The target is bacterial thioredoxin: MADKLTHLTDDNFEQTISQGVTLVDFYATWCGPCRMIAPIVEQLATMVQGKARVAKLDIDQAQQTTASLQITSVPTLIVFKDGKEVKRVVGVKDLDYLLNLVQSFG

The starting binder is a nanobody, numbered sequentially along its chain: QVQLVESGGGVVQPGRSLRLSCAASGSGFSIIEMGWYRQAPGKQRELVASIASRTGRTNYADSVKGRFTISRDNSKNTMYLQMNSLKPEDTAVYYCYAAVRLLDDDNPYGYASYWGQGTQVTVSS

Modelled complex:
Amino acid sequence: MADKLTHLTDDNFEQTISQGVTLVDFYATWCGPCRMIAPIVEQLATMVQGKARVAKLDIDQAQQTTASLQITSVPTLIVFKDGKEVKRVVGVKDLDYLLNLVQSFG
Amino acid sequence: QVQLVESGGGVVQPGRSLRLSCAASGSGFSIIEMGWYRQAPGKQRELVASIASRTGRTNYADSVKGRFTISRDNSKNTMYLQMNSLKPEDTAVYYCYAAVRLLDDDNPYGYASYWGQGTQVTVSS
């Protein structure tokens, strides 16, 4: 499958969020709700292409980043603007919600 | 907020038993599923057992079937993992998790999973 989403790790996280608007989907493979939002996040990525970046991060694989951001639930969605966290929401959200969220910072 | 507190970990000899407990507390949610995962040093996290809130349906990892039993006390919002015939390979930090529906009128799909801080189980001869 062509990968429209950037996969973030501890190594590429800071560089990826450093410029522009980036929404990051923090997830875990054992998380049922995370599977529910995954197709919505992929749809969002397509709709905002060229204006914002949409990425995902497996909290079990990127443990340093997860700890530094104090992630305690999944899915957690964080919007970064120019390297700074500007909004954090917890739980499954529909596409309209996420689109409005990203556009409010773009 | 959802808070999960694990207890019951410890150091035991092979062949012995332990019982883990997980108490869920807080407000603004309803529990859909509870369960346990574990992580040993240098290993990936492994789902151990789960139990559905509504139906009571259970799932187990192949590595623990026949030895571990997950159960829930409906009156106390507490989940248990009975671990019998423990092996050195069961040594890990055990984490309770809960999949919940967040009671938020703004979004009908407010589902999330939470986890506790973990309890160490060590099986050594």

Every structure and outcome here is a computed prediction, not a laboratory measurement.

The first trial builds p.Leu102Tyr + p.Tyr109Val from the starting nanobody, which serves as the template until a variant outperforms it. The variant is predicted to be by far the weaker binder. In the template's CDR3 loop, Leu102 rests against target Val90, and Tyr109 against target Val92 and Asp94. Enlarging one side chain and shrinking the other may spoil this fit, but the variant has no reliable pose to examine.

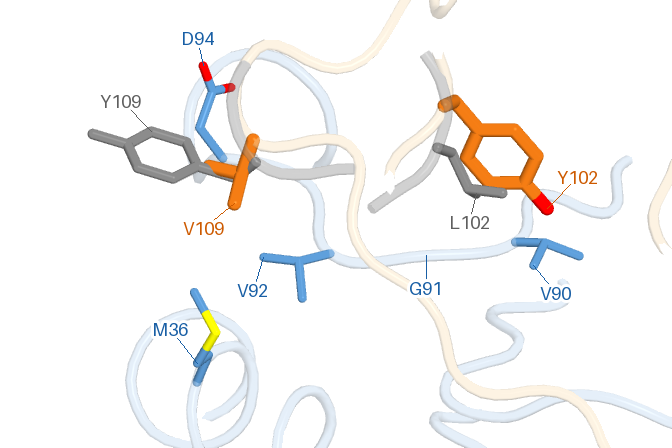
The p.Leu102Tyr + p.Tyr109Val sites near target Val90, Val92 and Asp94, with old side chains gray, new ones orange and target residues blue. These views use one predicted model apiece and draw its polar contacts as dashes; the discussion ignores those that don't recur across predictions.

Introduced into the template, p.Gly110Ser + p.Ser113Ala produces a gain in predicted binding. Binder Ala113 keeps the backbone hydrogen bond to target Val74 and adds packing on target Cys31, a sulfur-bearing neighbor that plausibly suits a methyl group better than a hydroxyl. Binder Ser110 grazes target residues 90 to 93, where glycine grazed only Val92, while binder Tyr109 stops packing on that valine. This variant becomes the template.

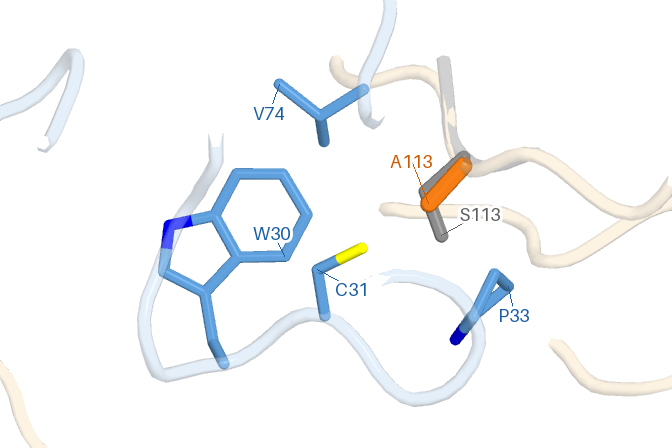
The p.Ser113Ala site with target Trp30, Cys31, Pro33 and Val74.

The binder bearing p.Asn107Ala + p.Ser110Asp is expected to engage the target less tightly than the template does. Both CDR3 positions make only glancing contacts, which dwindle to target Lys93 for Ala107 and target Val92 for Asp110. Aspartate gains no salt bridge with the nearby lysine, so its charge may be a cost without a return.

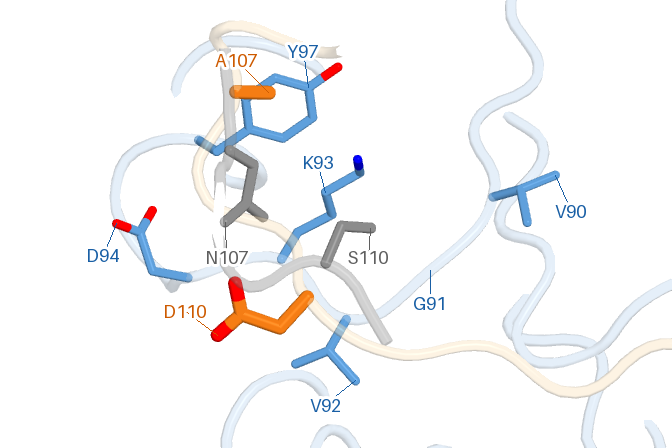
The p.Asn107Ala + p.Ser110Asp sites beside target Val92, Lys93 and Asp94.

Built from the same template, the p.Ala113Ser + p.Tyr114His variant is the weaker binder in prediction. Restoring the binder's serine keeps the backbone bond to target Val74 but gives up packing on target Cys31. Binder His114 hydrogen-bonds to target Ser73, on which tyrosine packed. The new polar bond apparently does not repay the lost packing.

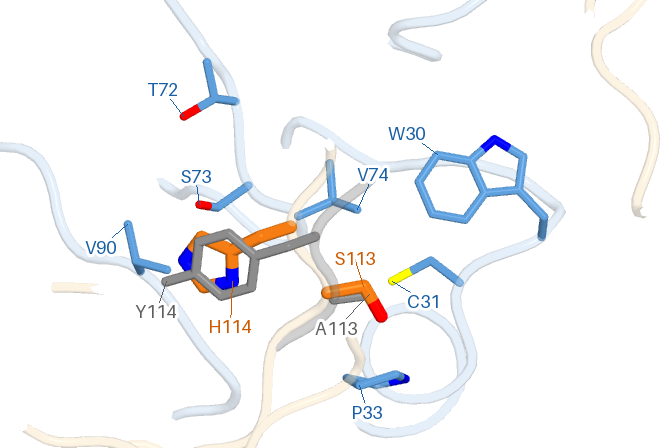
The p.Ala113Ser + p.Tyr114His sites with target Cys31, Ser73 and Val74.

The pair p.Ala99Pro + p.Tyr111Phe produces a loss in computed binding. Binder Phe111 preserves tyrosine's packing on the target's helical Pro33 and Met36, and its backbone bond to target Val92. At binder position 99, proline loses alanine's contact with target Pro33 and may constrain the base of CDR3, making it the likelier cause. Framework Arg45 gains packing on target Trp30, which evidently does not compensate.

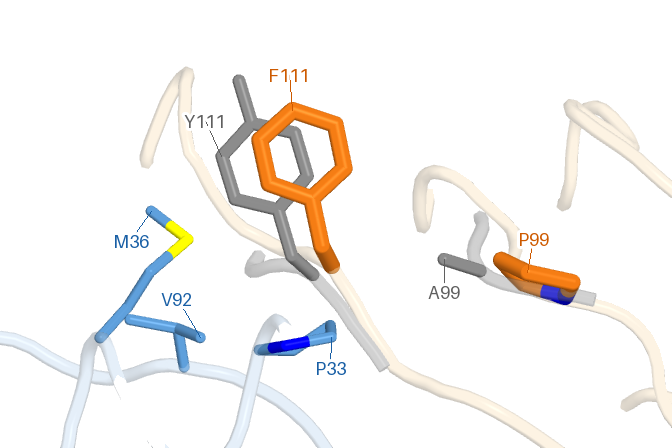
The p.Ala99Pro + p.Tyr111Phe sites with target Pro33, Met36 and Val92.

With p.Tyr97Phe + p.Ala99Met, the binder is predicted to engage the target about as tightly as the template does. Removing the hydroxyl from binder Tyr97 ends its steady contact with target Trp30. Binder Met99 packs on target Pro33 as alanine did, and binder Tyr114 gains contact with target Val90. These changes may offset one another, and the template is retained.

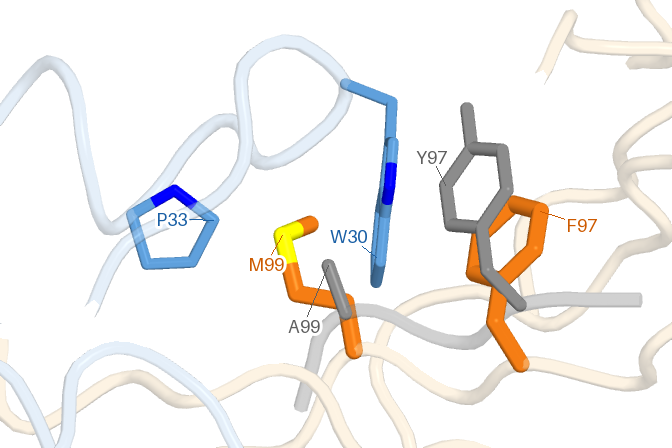
The p.Tyr97Phe + p.Ala99Met sites with target Trp30 and Pro33.

Next, the p.Leu102Pro + p.Tyr114Val variant is modelled as a much weaker binder. The template sets Leu102 against target Val90 and Tyr114 against target Ser73. Proline restricts the backbone and valine offers less surface than an aromatic ring, so either could unsettle CDR3, but no dependable pose emerges to show how.

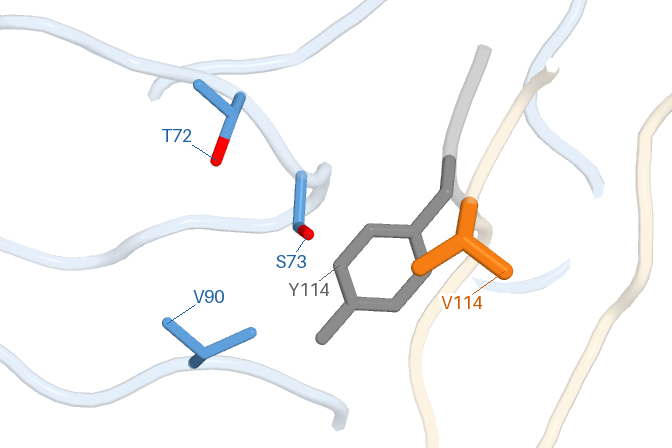
The p.Tyr114Val site near target Thr72, Ser73 and Val90.

Introducing p.Ser110Tyr + p.Ala113Ile lowers predicted binding. Binder Tyr110 packs on target Val92 and Lys93, which serine only grazed, and binder Ile113 spreads from target Cys31 onto Trp30, Pro33 and Val74. However, framework Arg45 loses its packing and salt bridge with target Asp60. Added bulk may improve local contact at the expense of the fit elsewhere.

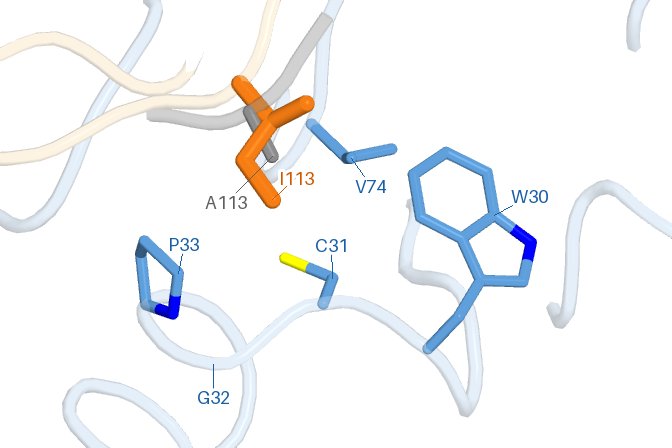
The p.Ala113Ile site with target Trp30, Cys31, Pro33 and Val74.

The binder bearing p.Tyr111Met + p.Ala112Trp is expected to hold the target far less tightly than the template does. Template Ala112 lies close to target Pro33, Val74, Pro75, Val90 and Gly91, between two binder residues that form backbone bonds to the target. Tryptophan probably cannot fit there. Without a credible pose, the effect of placing methionine against target Pro33 and Met36 remains unknown.

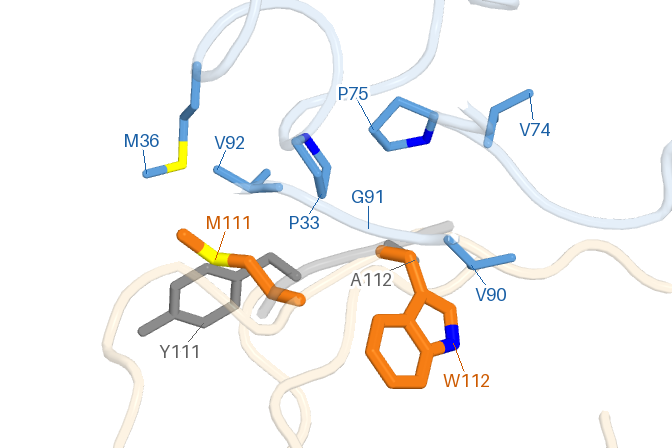
The p.Tyr111Met + p.Ala112Trp sites among target Pro33, Met36, Val74, Pro75 and Val90.

The p.Ser110Arg + p.Ala113Gln variant is predicted to be much weaker than its template. It has no trustworthy pose, so only the old contacts offer clues. Binder Arg110 would bring positive charge near target Lys93, and binder Gln113 would put a long polar side chain where a methyl group meets target Cys31.

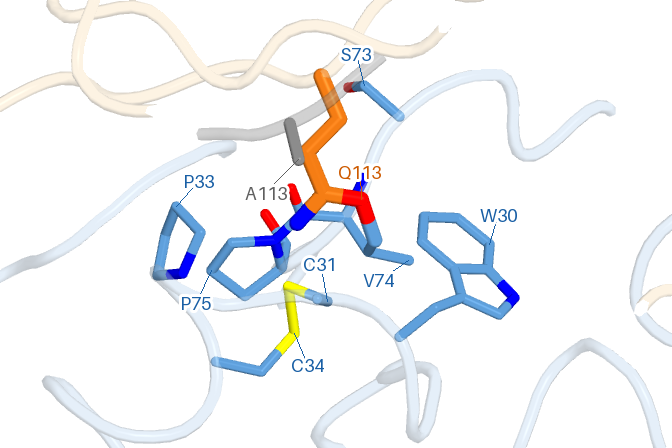
The p.Ala113Gln site with target Trp30, Cys31, Pro33 and Val74.

Placed in the template, p.Asn107Asp + p.Tyr114Leu brings a loss in modelled binding. Binder Asp107 brushes target Val92, Lys93 and Asp94 just as asparagine did, and binder Leu114 still packs on target Ser73. The contacts do not explain the loss, although every replacement of Tyr114 so far has accompanied one.

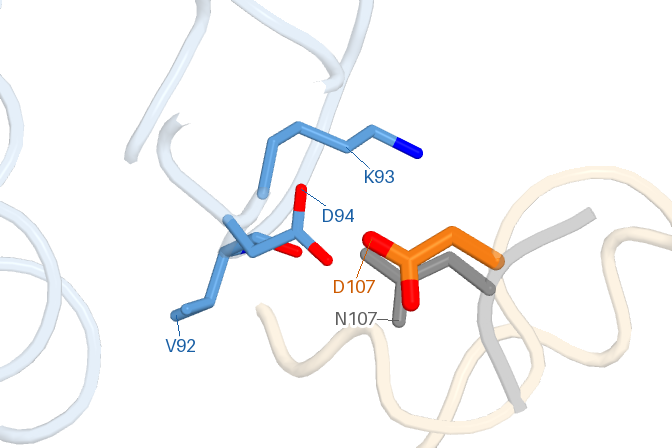
The p.Asn107Asp site beside target Val92, Lys93 and Asp94.

Carrying p.Tyr97Arg + p.Asp104Ser, the binder is predicted to engage the target less tightly than the template does. Binder Arg97 packs on target Trp30, as tyrosine did, and binder position 104 has no steady contact before or after. The binder adopts a different pose, however, so the retained contact need not mean an equally good fit.

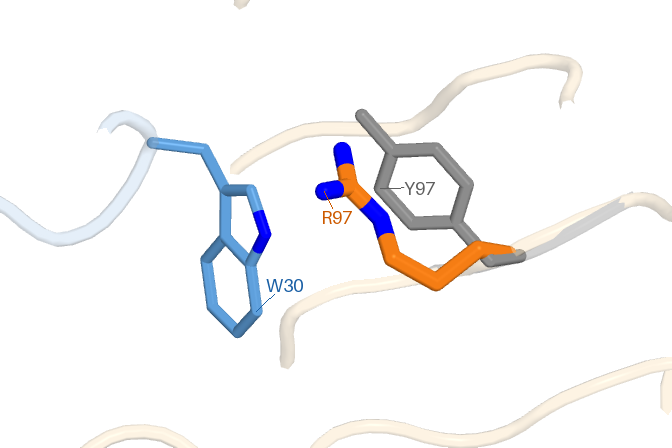
The p.Tyr97Arg site with target Trp30, the old binder laid onto the new pose.

The p.Ala99Thr + p.Tyr111Leu variant is computed to be by far the stronger binder. Binder Thr99 still packs on target Pro33, and binder Leu111 keeps the packing on target Pro33 and Met36 and the backbone bond to target Val92. Elsewhere, framework Leu47 gains packing on target Trp30, and binder Ser110 hydrogen-bonds to target Lys93. A compact leucine may let the binder settle better against the nonpolar helix surface, though its effect cannot be separated from threonine's. Both mutations enter the template.

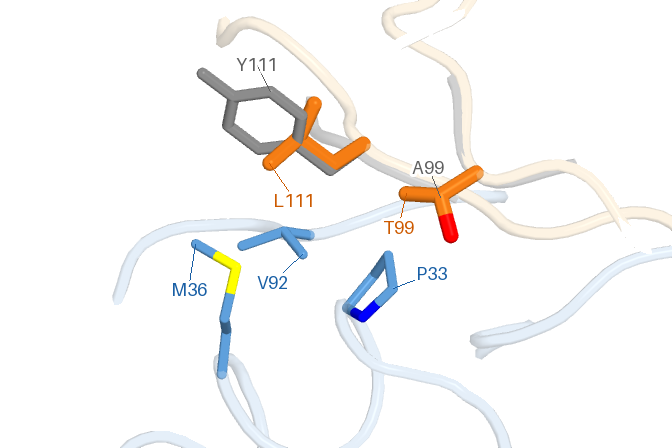
The p.Ala99Thr + p.Tyr111Leu sites with target Pro33, Met36 and Val92.

Introduced into this template, p.Tyr97Asp + p.Ala113Asn produces a large loss in predicted binding. Binder Asp97 only skims target Trp30, where tyrosine packed. Binder Asn113 keeps the backbone bond to target Val74 and adds contact with target Trp30 and Cys31. The pose shifts, separating framework Arg45 from target Asp60 and framework Leu47 from target Trp30. Carboxylate and amide groups are probably poor partners for this nonpolar patch.

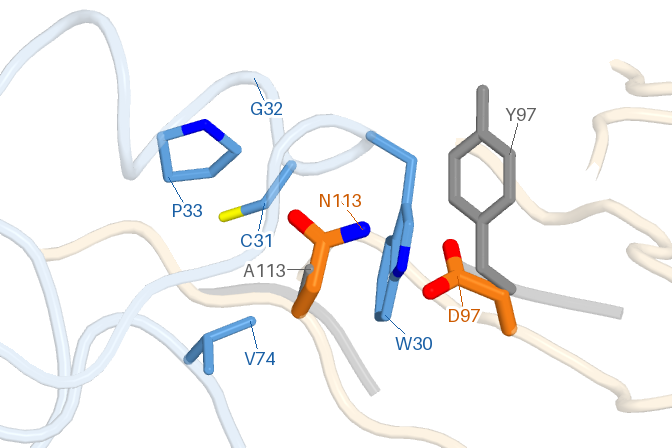
The p.Tyr97Asp + p.Ala113Asn sites with target Trp30, Cys31 and Val74.

The binder bearing p.Asn107Ser + p.Leu111Ile is expected to engage the target about as tightly as the template does. Binder Ile111 retains target Pro33 and the backbone bond to target Val92 but no longer packs on target Met36. Binder position 107 moves its light contact from target Tyr97 to target Val92 and Lys93. A new salt bridge from binder Asp105 to that lysine may balance the lost packing. The template is unchanged.

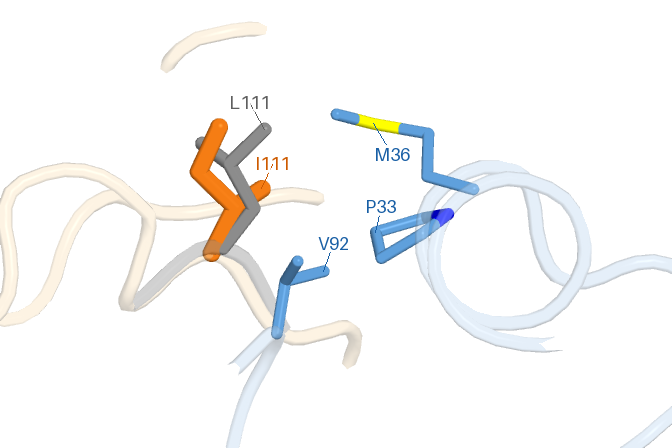
The p.Leu111Ile site with target Pro33, Met36 and Val92.

Built from that template, the p.Asp105Ser + p.Pro108Val variant is the stronger binder in prediction. Neither CDR3 position touches the target steadily before or after, and binder Ser110 loses its hydrogen bond to target Lys93, so these contacts do not account for the gain. Removing a charge and a rigid proline may help the loop take a more suitable shape. This variant becomes the template.

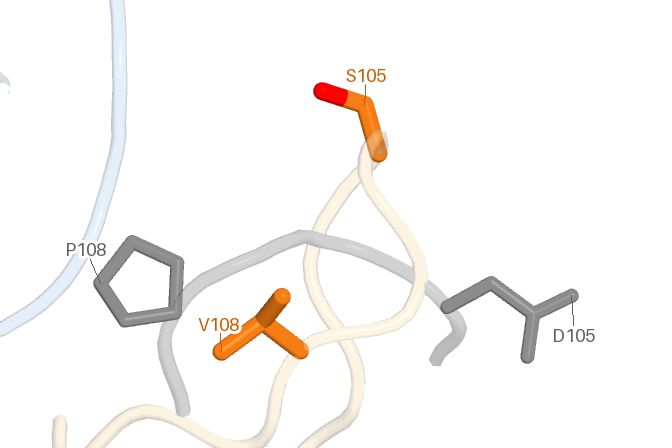
The p.Asp105Ser + p.Pro108Val sites, the old binder laid onto the new pose, with no target residue close enough to draw.

The pair p.Asp106Arg + p.Ser110Pro produces a loss in computed binding. In the current template, Ser110 hydrogen-bonds to the backbone of target Val92, whereas proline has no donor and merely grazes it. Binder Arg106 loses aspartate's faint contact with target Tyr97, and the template's salt bridge from Asp104 to target Lys93 disappears. Losing two polar links plausibly explains the decline.

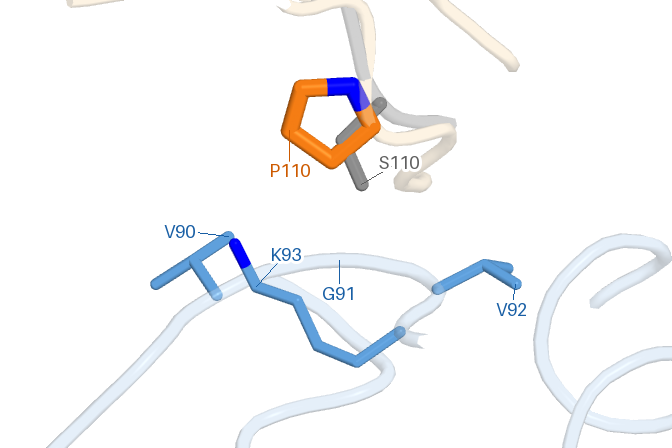
The p.Ser110Pro site beside target Val90, Gly91, Val92 and Lys93.

With p.Ala112Ile + p.Ala113Val, the binder is predicted to engage the target less tightly than the template does. Binder Ile112 packs on target Val90 and Gly91, which alanine only brushed. Binder Val113 keeps the backbone bond and adds packing on target Trp30, Cys31, Pro33 and Val74. More contact again brings no benefit, suggesting that branched side chains crowd this closely held segment.

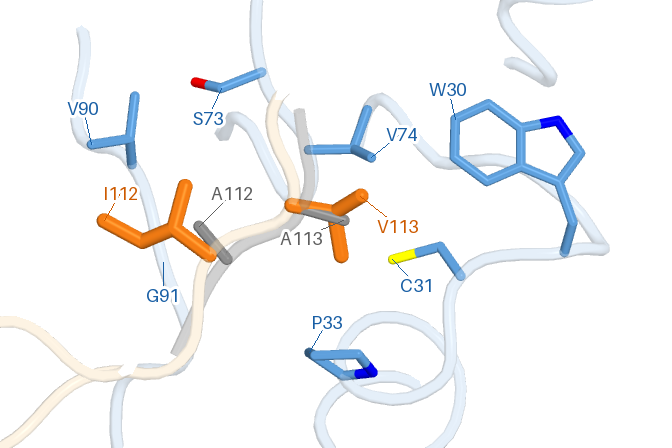
The p.Ala112Ile + p.Ala113Val sites with target Trp30, Cys31, Pro33, Val74, Val90 and Gly91.

The best design carries p.Ala99Thr + p.Asp105Ser + p.Pro108Val + p.Gly110Ser + p.Tyr111Leu + p.Ser113Ala. It has a confidently modelled interface and is predicted to bind far better than the starting nanobody.

Its sequence is: QVQLVESGGGVVQPGRSLRLSCAASGSGFSIIEMGWYRQAPGKQRELVASIASRTGRTNYADSVKGRFTISRDNSKNTMYLQMNSLKPEDTAVYYCYATVRLLDSDNVYSLAAYWGQGTQVTVSS

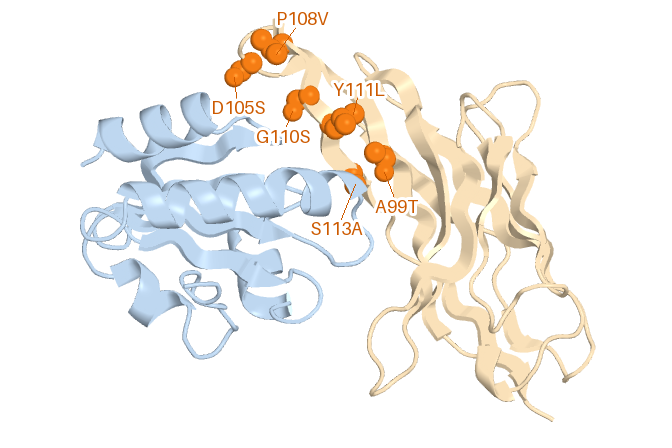
The whole final complex, with the target pale blue, the binder pale orange and side chains that differ from the start as orange spheres.

Against thioredoxin, the predictions favor a CDR3 segment held by backbone hydrogen bonds, from binder position 111 to target Val92 and from 113 to target Val74. On the binder, they favor leucine or perhaps isoleucine at 111, with threonine at 99, against target Pro33, and small alanines at 112 and 113. Binder Ser110 and Asp104 supply polar links to target Val92 and Lys93, and binder Tyr114 covers target Ser73. Target Trp30 is met by binder Tyr37, Leu47, Tyr97 and Trp115, the last also covering target Ile59 and residues 72 to 74, while binder Arg45 pairs with target Asp60.

The predictions disfavor bulk at binder positions 112 and 113, charge at 97 or 110, proline at 99 or 110, and replacement of Leu102 or Tyr114. Because the mutations come in pairs, each preference is an inference, but together they favor a compact fit that preserves the framework contacts over added side-chain contact.